The target was a bacterial acyl dehydratase, or possibly one domain of it. Its binding site combined an exposed β-strand edge with neighbouring helices and loops.

Target sequence: MLDASAVGHASTPVEAAVEPGRLRAFLDAIGETSPVYRDPAAAAAAGFRGLPVPPTYLFCLEMMDAADPFELLGDLGIDLSTILHGEQSFAYHAPAVVGDRLRFASRVVSVTEKKGGALVLVGVETAVTTDAGLPIADCARTIVVRNGRPR

Starting minibinder, 93 residues: GDDDDPNGPVILDIKQPPGSTDPHPYTLTIRFNYPDLEPLKVSKEELEKLKKKLLRQPFITEADANVLIAFIDLLASTPVGDTRETDPNLMNQ

Predicted complex (target, then binder):
């Protein structure tokens, strides 16, 4: 049953490395040619401590490197075919760069029923830190569950 | 958001601490309006409007904007369950 008792539930943290070859392939596929992402001197001149990642790459990396990228939703019994992406808010504290080792820690922070339970909004927060403890980003996501039925 | 049409398919808001010239920190907020509670097909015109808004920010490069627009388009069109089948390299469709 998807309800307020789910608040505080945390999934297994995801650990991922920012590897240069994988990042380069991503940049190539999306047509990114800016020197900032490819040339250490250009990155340094722009104020980065290394070759930065694009903002969305963090959460693509989380998805690709998780043992089960849907663990949290599965634990809540959510039927994935019923989900839409709601509001997503990304607070970027410091850039992640090539060579960083990142930890993604997610937890349920809210469960809100709408339209008499026909919709359930699940709030999830994810903290992204380096293995040295540097805060990189925080994401707050709302997952919209249609019909409110568990999987 | 700012000057966004609250009835538009995607609402984008970007904030940086006042007076900051550093590339970080900043906050990016994306909200999707689903009039039929179904995934959206966001037109190229709407995506270009969002890109223009991103590029108004002095700390966002065209490179960053392109990645974010591809990400927004992917999220709007693909339910969460379908995203694991989508290669990030295909975000541009």
């Amino acid at each position: 049953m998807l309800d307020a008792s789910a608040v505080g539930h945390a999934s297994t943290p995801v650990e991922a490395a920012v590897e240069p070859g994988r990042l380069r392939a991503f940049l190539d596929a999306i047509g990114e040619t800016s020197p900032v992402y490819r040339d250490p001197a250009a990155a340094a001149a722009a104020g980065f401590r290394g070759l930065p990642v694009p903002p969305t790459y963090l959460f693509c990396l989380e998805m690709m490197d998780a043992a089960d990228p849907f663990e949290l939703l599965g634990d809540l019994g959510i039927d994935l075919s019923t989900i839409l992406h709601g509001e997503q808010s990304f607070a970027y504290h410091a850039p992640a760069v090539v060579g960083d080792r990142l930890r993604f820690a997610s937890r349920v922070v809210s469960v809100t029923e709408k339209k008499g339970g026909a919709l359930v909004l699940v709030g999830v927060e994810t903290a992204v830190t380096t293995d040295a403890g540097l805060p990189i980003a925080d994401c707050a996501r709302t997952i919209v569950v249609r019909n409110g039925r568990p999987r | 958001g700012d000057d966004d049409d609250p009835n538009g398919p995607v609402i984008l808001d970007i904030k940086q601490p006042p007076g900051s010239t550093d590339p970080h920190p900043y906050t990016l907020t994306i909200r999707f309006n689903y009039p039929d509670l179904e995934p959206l097909k966001v037109s190229k015109e709407e995506l270009e409007k969002l890109k223009k808004k991103l590029l108004r920010q002095p700390f966002i490069t065209e490179a960053d904007a392109n990645v974010l627009i591809a990400f927004i388009d992917l999220l709007a069109s693909t339910p969460v369950g379908d995203t694991r089948e989508t290669d990030p390299n295909l975000m541009n469709q």

Nothing here was measured: every structure and outcome was a computed prediction.

In the starting model, binder Tyr26, Leu28 and Ile30 paired through backbone hydrogen bonds with target Tyr92, Phe90 and Gln88, while the binder's second and third helices lay against the adjacent surface. Each candidate was made by editing the current lead, the best binder so far.

## Candidate 1

If I had to sum up the prediction for Pro25→Lys + Pro88→Arg in a word, it would be "better". Just before the binder's pairing strand, Lys25 rested against target His93, which proline had only grazed. In the third helix, Arg88 gave up proline's contact with target Met64. The whole binder also shifted, so neither edit could claim the credit. Both were carried forward.

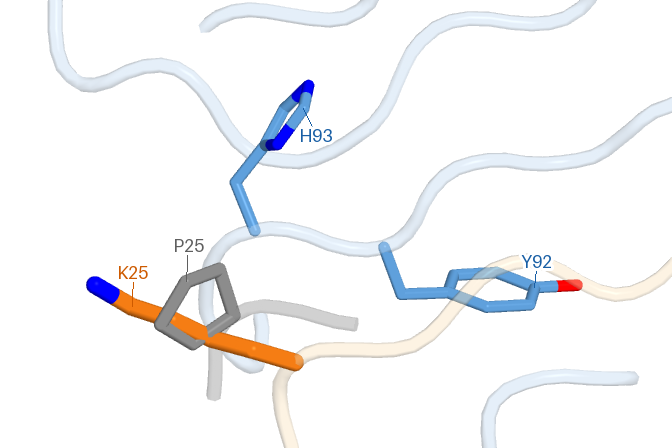
Pro25→Lys beside target Tyr92 and His93, with the old side chain gray, the new one orange and target residues blue. Throughout, dashed lines are the polar contacts of just the one model drawn; the text follows the consensus of the predictions, so the two can differ.

## Candidate 2

Versus the current lead, His24→Lys + Tyr34→Asn was predicted to bind worse and was dropped. Of these loop residues, Lys24 kept histidine's contacts with target Phe48 and Pro95. Asn34 only brushed target Leu84, losing tyrosine's packing and its hydrogen bond to the backbone of target His85. Asparagine may have been too short, though the pose also moved.

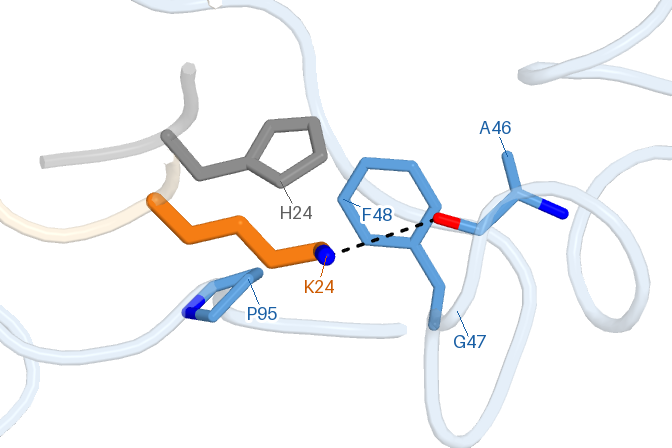
His24→Lys near target Ala46, Phe48 and Pro95.

## Candidate 3

The modelled interaction of Leu28→Val + Thr61→Arg + Phe71→Glu + Pro79→Leu gained strength over the current lead, and all four edits were kept. In the binder's loops, Arg61 replaced a hydrogen bond to target Glu32 with a salt bridge and reached target Tyr37, while Leu79 found target Ser81. Val28 preserved the strand pairing, and second-helix Glu71 traded a glancing contact with target Phe90 for packing against Phe59. The loop contacts plausibly helped, but no edit was isolated.

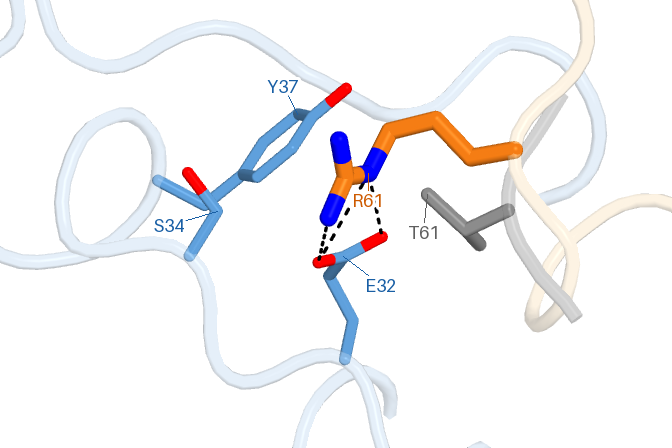
Thr61→Arg with target Glu32, Ser34 and Tyr37.

## Candidate 4

In a word, the prediction for Phe32→His + Glu38→Ile + Gly81→Lys was "worse", so the lead stood. Strand residue His32 made a backbone hydrogen bond with target Gly86 but lost phenylalanine's packing against His85. Uncharged Ile38 could not keep its loop's salt bridge to target Arg146, and third-helix Lys81 found no steady partner. Either loss could have contributed.

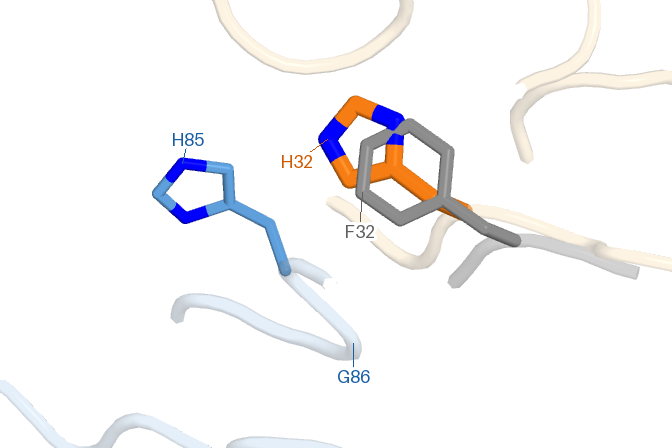
Phe32→His beside target His85 and Gly86.

## Candidate 5

Against the current lead, Tyr26→Ile + Val28→Thr was predicted to bind far worse and was discarded. Both strand positions kept their backbone bonds, and Ile26 still lay against target Tyr92. Elsewhere, binder Lys25 lost a hydrogen bond to target His93, and binder Arg84 left target Phe70. These changes hardly explained so large a drop; losing an aromatic ring and adding a hydroxyl may have disturbed the strand's packing.

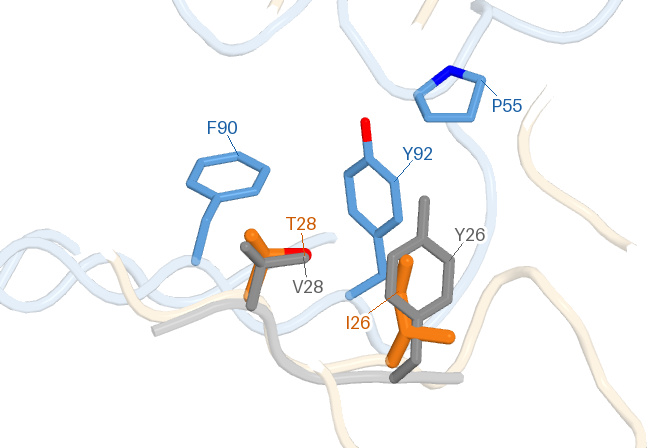
Tyr26→Ile + Val28→Thr with target Pro55, Phe90 and Tyr92.

## Candidate 6

The computed interaction of Pro18→Asp + His24→Asn + Leu79→Arg + Val80→Ile roughly kept the strength of the current lead, which stayed in place. Loop position 18 remained off the interface, Asn24 held target Pro95 but not Phe48, and Arg79 let go of target Ser81. Third-helix Ile80 lost valine's backbone bond with target Ile83 but reached Phe70, perhaps offsetting the losses.

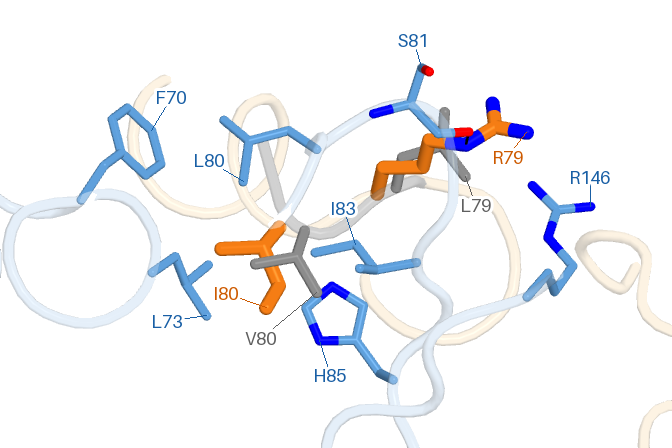
Val80→Ile + Leu79→Arg near target Phe70, Ser81, Ile83 and His85.

## Candidate 7

My one-word summary of the prediction for Thr27→Tyr + Val28→Leu + Thr29→Asn + Asp64→Thr would be "worse"; the set was not kept. Along the binder strand, Tyr27 still touched target Ala91, Leu28 added packing against target Phe90, and Asn29 hydrogen-bonded to target Glu87 as well as Ser89. In the second helix, however, Thr64 lost aspartate's hydrogen bond to target Thr56, one possible source of the decline.

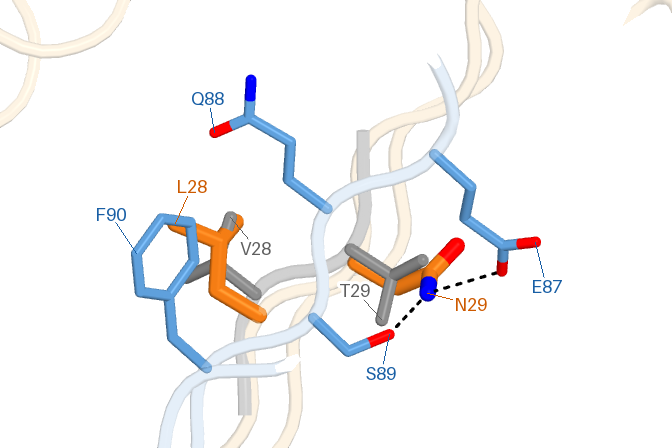
Thr29→Asn + Val28→Leu along target Glu87, Gln88, Ser89 and Phe90.

## Candidate 8

Versus the current lead, Val28→Leu + Glu71→Phe + Asp87→Phe was predicted to bind better, and it became the new lead. In the third helix, Asp87 had only skimmed the target, whereas Phe87 settled against target Phe59, Cys60, Met63 and Met64. Such a nonpolar patch should suit an aromatic ring better than a carboxylate, which is costly to remove from water.

The other edits restored starting residues. Binder Phe71 now reached target Thr56, Gln88 and Phe90 as well as Phe59, and Leu28 kept the strand pairing. The two rings seemed the likeliest contributors, though their shares could not be separated.

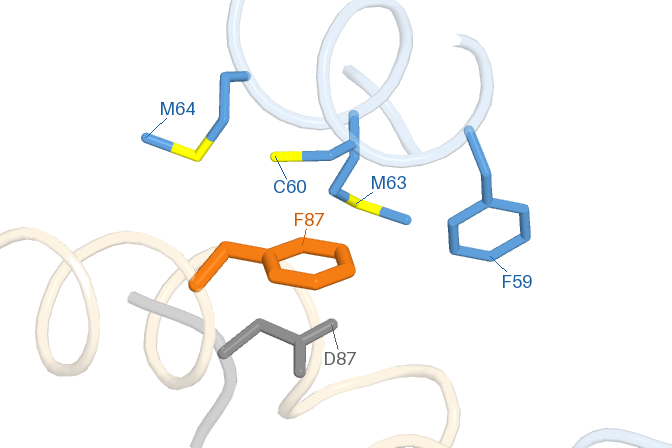
Asp87→Phe with target Phe59, Cys60, Met63 and Met64.

## Candidate 9

The predicted interaction of Ile30→Met + Phe32→Asn lost a great deal of strength against the current lead, which was retained. Both strand residues kept their backbone pairing; Met30 even added contact with target Phe90, and Asn32 a hydrogen bond to the backbone of target His85. Nearby, though, binder Tyr34 lost its own bond to that backbone and its contact with target Leu84. As with His32 earlier, removing the phenyl ring may have cost more than a new polar contact repaid.

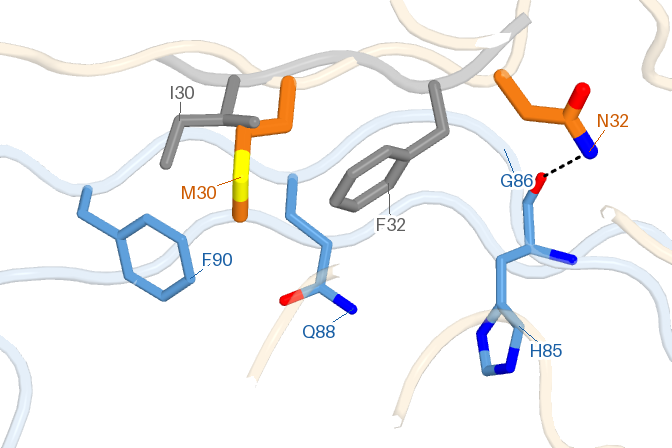
Phe32→Asn + Ile30→Met beside target His85, Gly86, Gln88 and Phe90.

## Candidate 10

Put briefly, the prediction for Leu28→Gln + Leu75→Arg + Arg84→Asp was "far worse", and nothing was carried forward. Gln28 kept the strand pairing. Second-helix Arg75 hydrogen-bonded to target Gln88, but lost leucine's contact with target Phe59 and brought its positive charge near target Arg141. Third-helix Asp84 lost arginine's hydrogen bonds to the backbone of target Met63 and Ala66, as expected of a side chain unable to donate them. Repulsion and lost bonds probably both mattered.

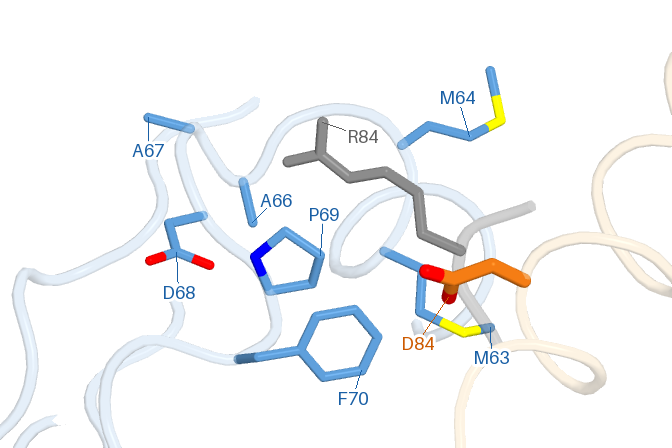
Arg84→Asp near target Met63, Ala66, Pro69 and Phe70.

## Candidate 11

Compared with the current lead, Phe71→Gln + Phe87→Met was predicted to bind far worse and was set aside. Binder Gln71 hydrogen-bonded to target Thr56 but no longer covered Phe59, Gln88 or Phe90. Binder Met87 retained target Cys60 and Met63 while losing Phe59 and Met64. This suggested that broad aromatic surfaces mattered here, without showing which ring mattered more.

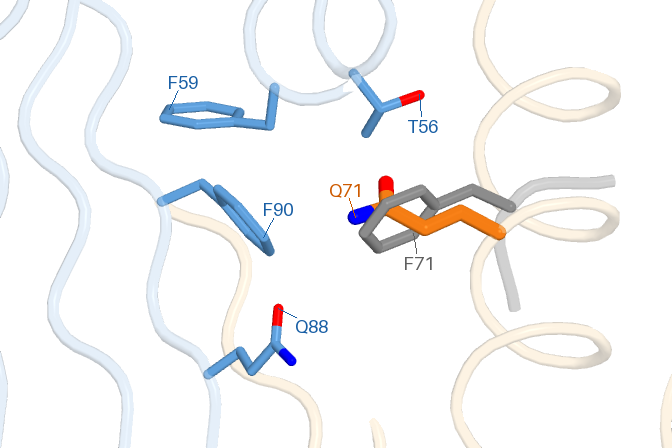
Phe71→Gln with target Thr56, Phe59, Gln88 and Phe90.

## Candidate 12

The modelled interaction of Glu38→Arg + Leu79→Phe + Arg88→Ala was about as strong as that of the current lead, so the lead was unchanged. Arg38 lost the salt bridge to target Arg146, Phe79 touched target Thr82 and Leu84 just as leucine had, and position 88 remained at the fringe of target Met64. The salt bridge thus looked dispensable, hinting that its loss alone had not accounted for candidate 4.

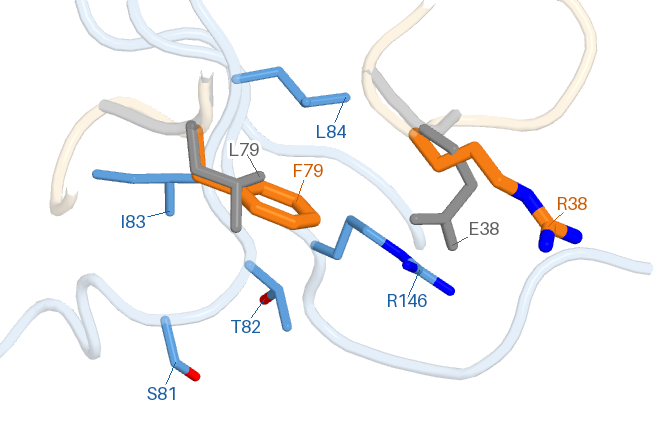
Leu79→Phe + Glu38→Arg near target Thr82, Leu84 and Arg146.

## Candidate 13

If one word had to describe the prediction for Tyr34→Gln + Leu75→Ile, it would be "neutral", and the lead stood. Unlike the shorter asparagine tried earlier, Gln34 preserved both the contact with target Leu84 and the hydrogen bond to the backbone of target His85. Reach may therefore have counted for more than aromaticity. Ile75 lost target Gln88 but still offered a nonpolar surface to Phe59 and His85.

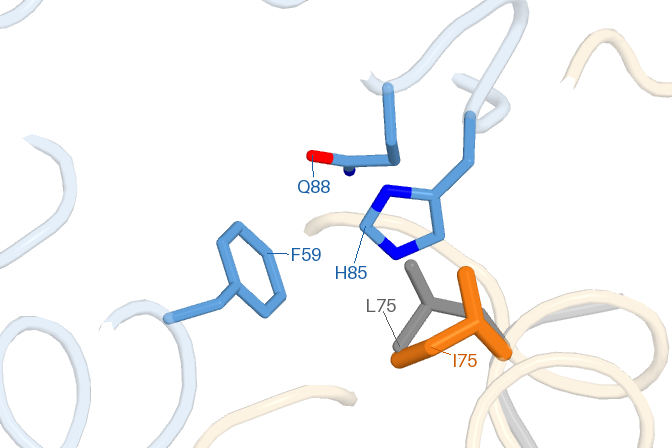
Leu75→Ile beside target Phe59, His85 and Gln88.

## Candidate 14

Versus the current lead, Lys25→Gly + Leu28→Phe + Ile30→Glu + Leu37→Phe was predicted to bind far worse and was dropped. The binder shifted, and its positions 28 and 30 lost their backbone bonds with target Phe90 and Gln88. Gly25 left target His93, and loop residue Phe37 left target Leu119 and Arg146. A bulky ring and a charge on the same face of the strand may have prevented it from seating.

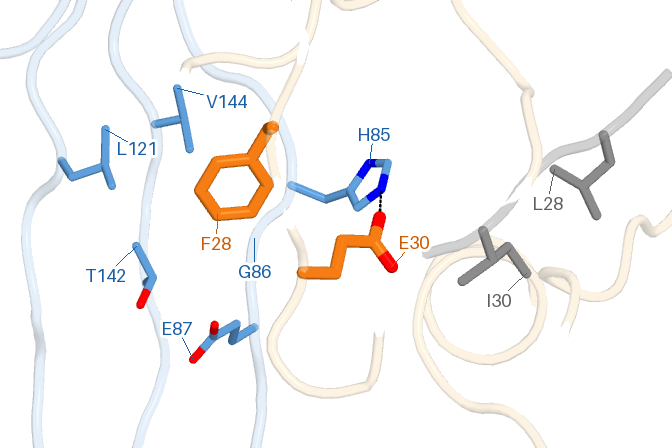
Leu28→Phe + Ile30→Glu near target His85, Gly86 and Glu87, with the old binder laid onto the new pose.

## Candidate 15

The computed interaction of Asp64→Tyr + Phe71→Tyr + Gln93→Gly was much weaker than that of the current lead, and the edits were not kept. Tyr64 exchanged a hydrogen bond to target Tyr37 for contacts with target Phe48 and Pro54. Tyr71 hydrogen-bonded to target Gln88 but lost Phe59, and binder Leu75 lost contact with both. Terminal Gly93 gave up only a faint touch on target Ala25. Added bulk along the second helix may have upset its fit.

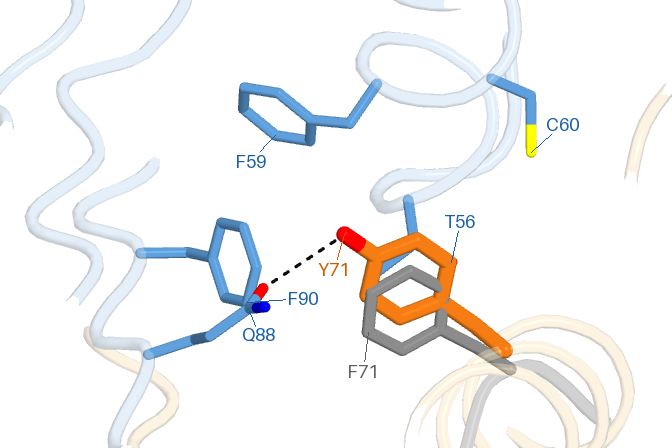
Phe71→Tyr with target Thr56, Phe59, Gln88 and Phe90.

## The overall best design

Candidate 8 ranked highest, with a confidently modelled interface and far better predicted binding than the start. Its net edits were Pro25→Lys + Thr61→Arg + Pro79→Leu + Asp87→Phe + Pro88→Arg.

Final sequence: GDDDDPNGPVILDIKQPPGSTDPHKYTLTIRFNYPDLEPLKVSKEELEKLKKKLLRQPFIREADANVLIAFIDLLASTLVGDTRETFRNLMNQ

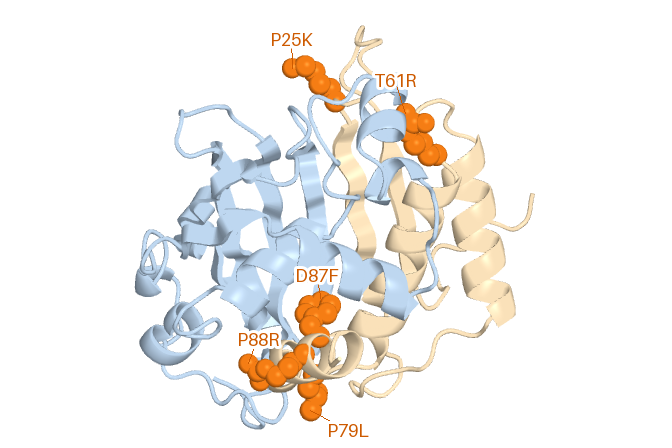
The whole final complex, with the target pale blue, the binder pale orange and side chains that differ from the start as orange spheres.

## What this target wanted from a binder

Because edits always came in groups, these preferences were inferences. The predictions favored a binder strand paired through positions 26, 28, 30 and 32 with target Tyr92, Phe90, Gln88 and Gly86. It fared best with tyrosine at 26, phenylalanine at 32 and medium-sized aliphatic residues at 28 and 30, followed at 34 by a hydrogen-bonding side chain long enough to reach the backbone of target His85.

On the binder's helices, they favored phenylalanine at 71 and 87 around target Phe59, leucine or isoleucine at 75, a hydrogen-bonding aspartate at 64, and arginine at 84 to reach the target backbone. Binder positions 38, 79 and 88 appeared tolerant.

They disfavored polar or oversized residues in the middle of the strand, positive charge near target Arg141, and trading close nonpolar packing for an extra hydrogen bond.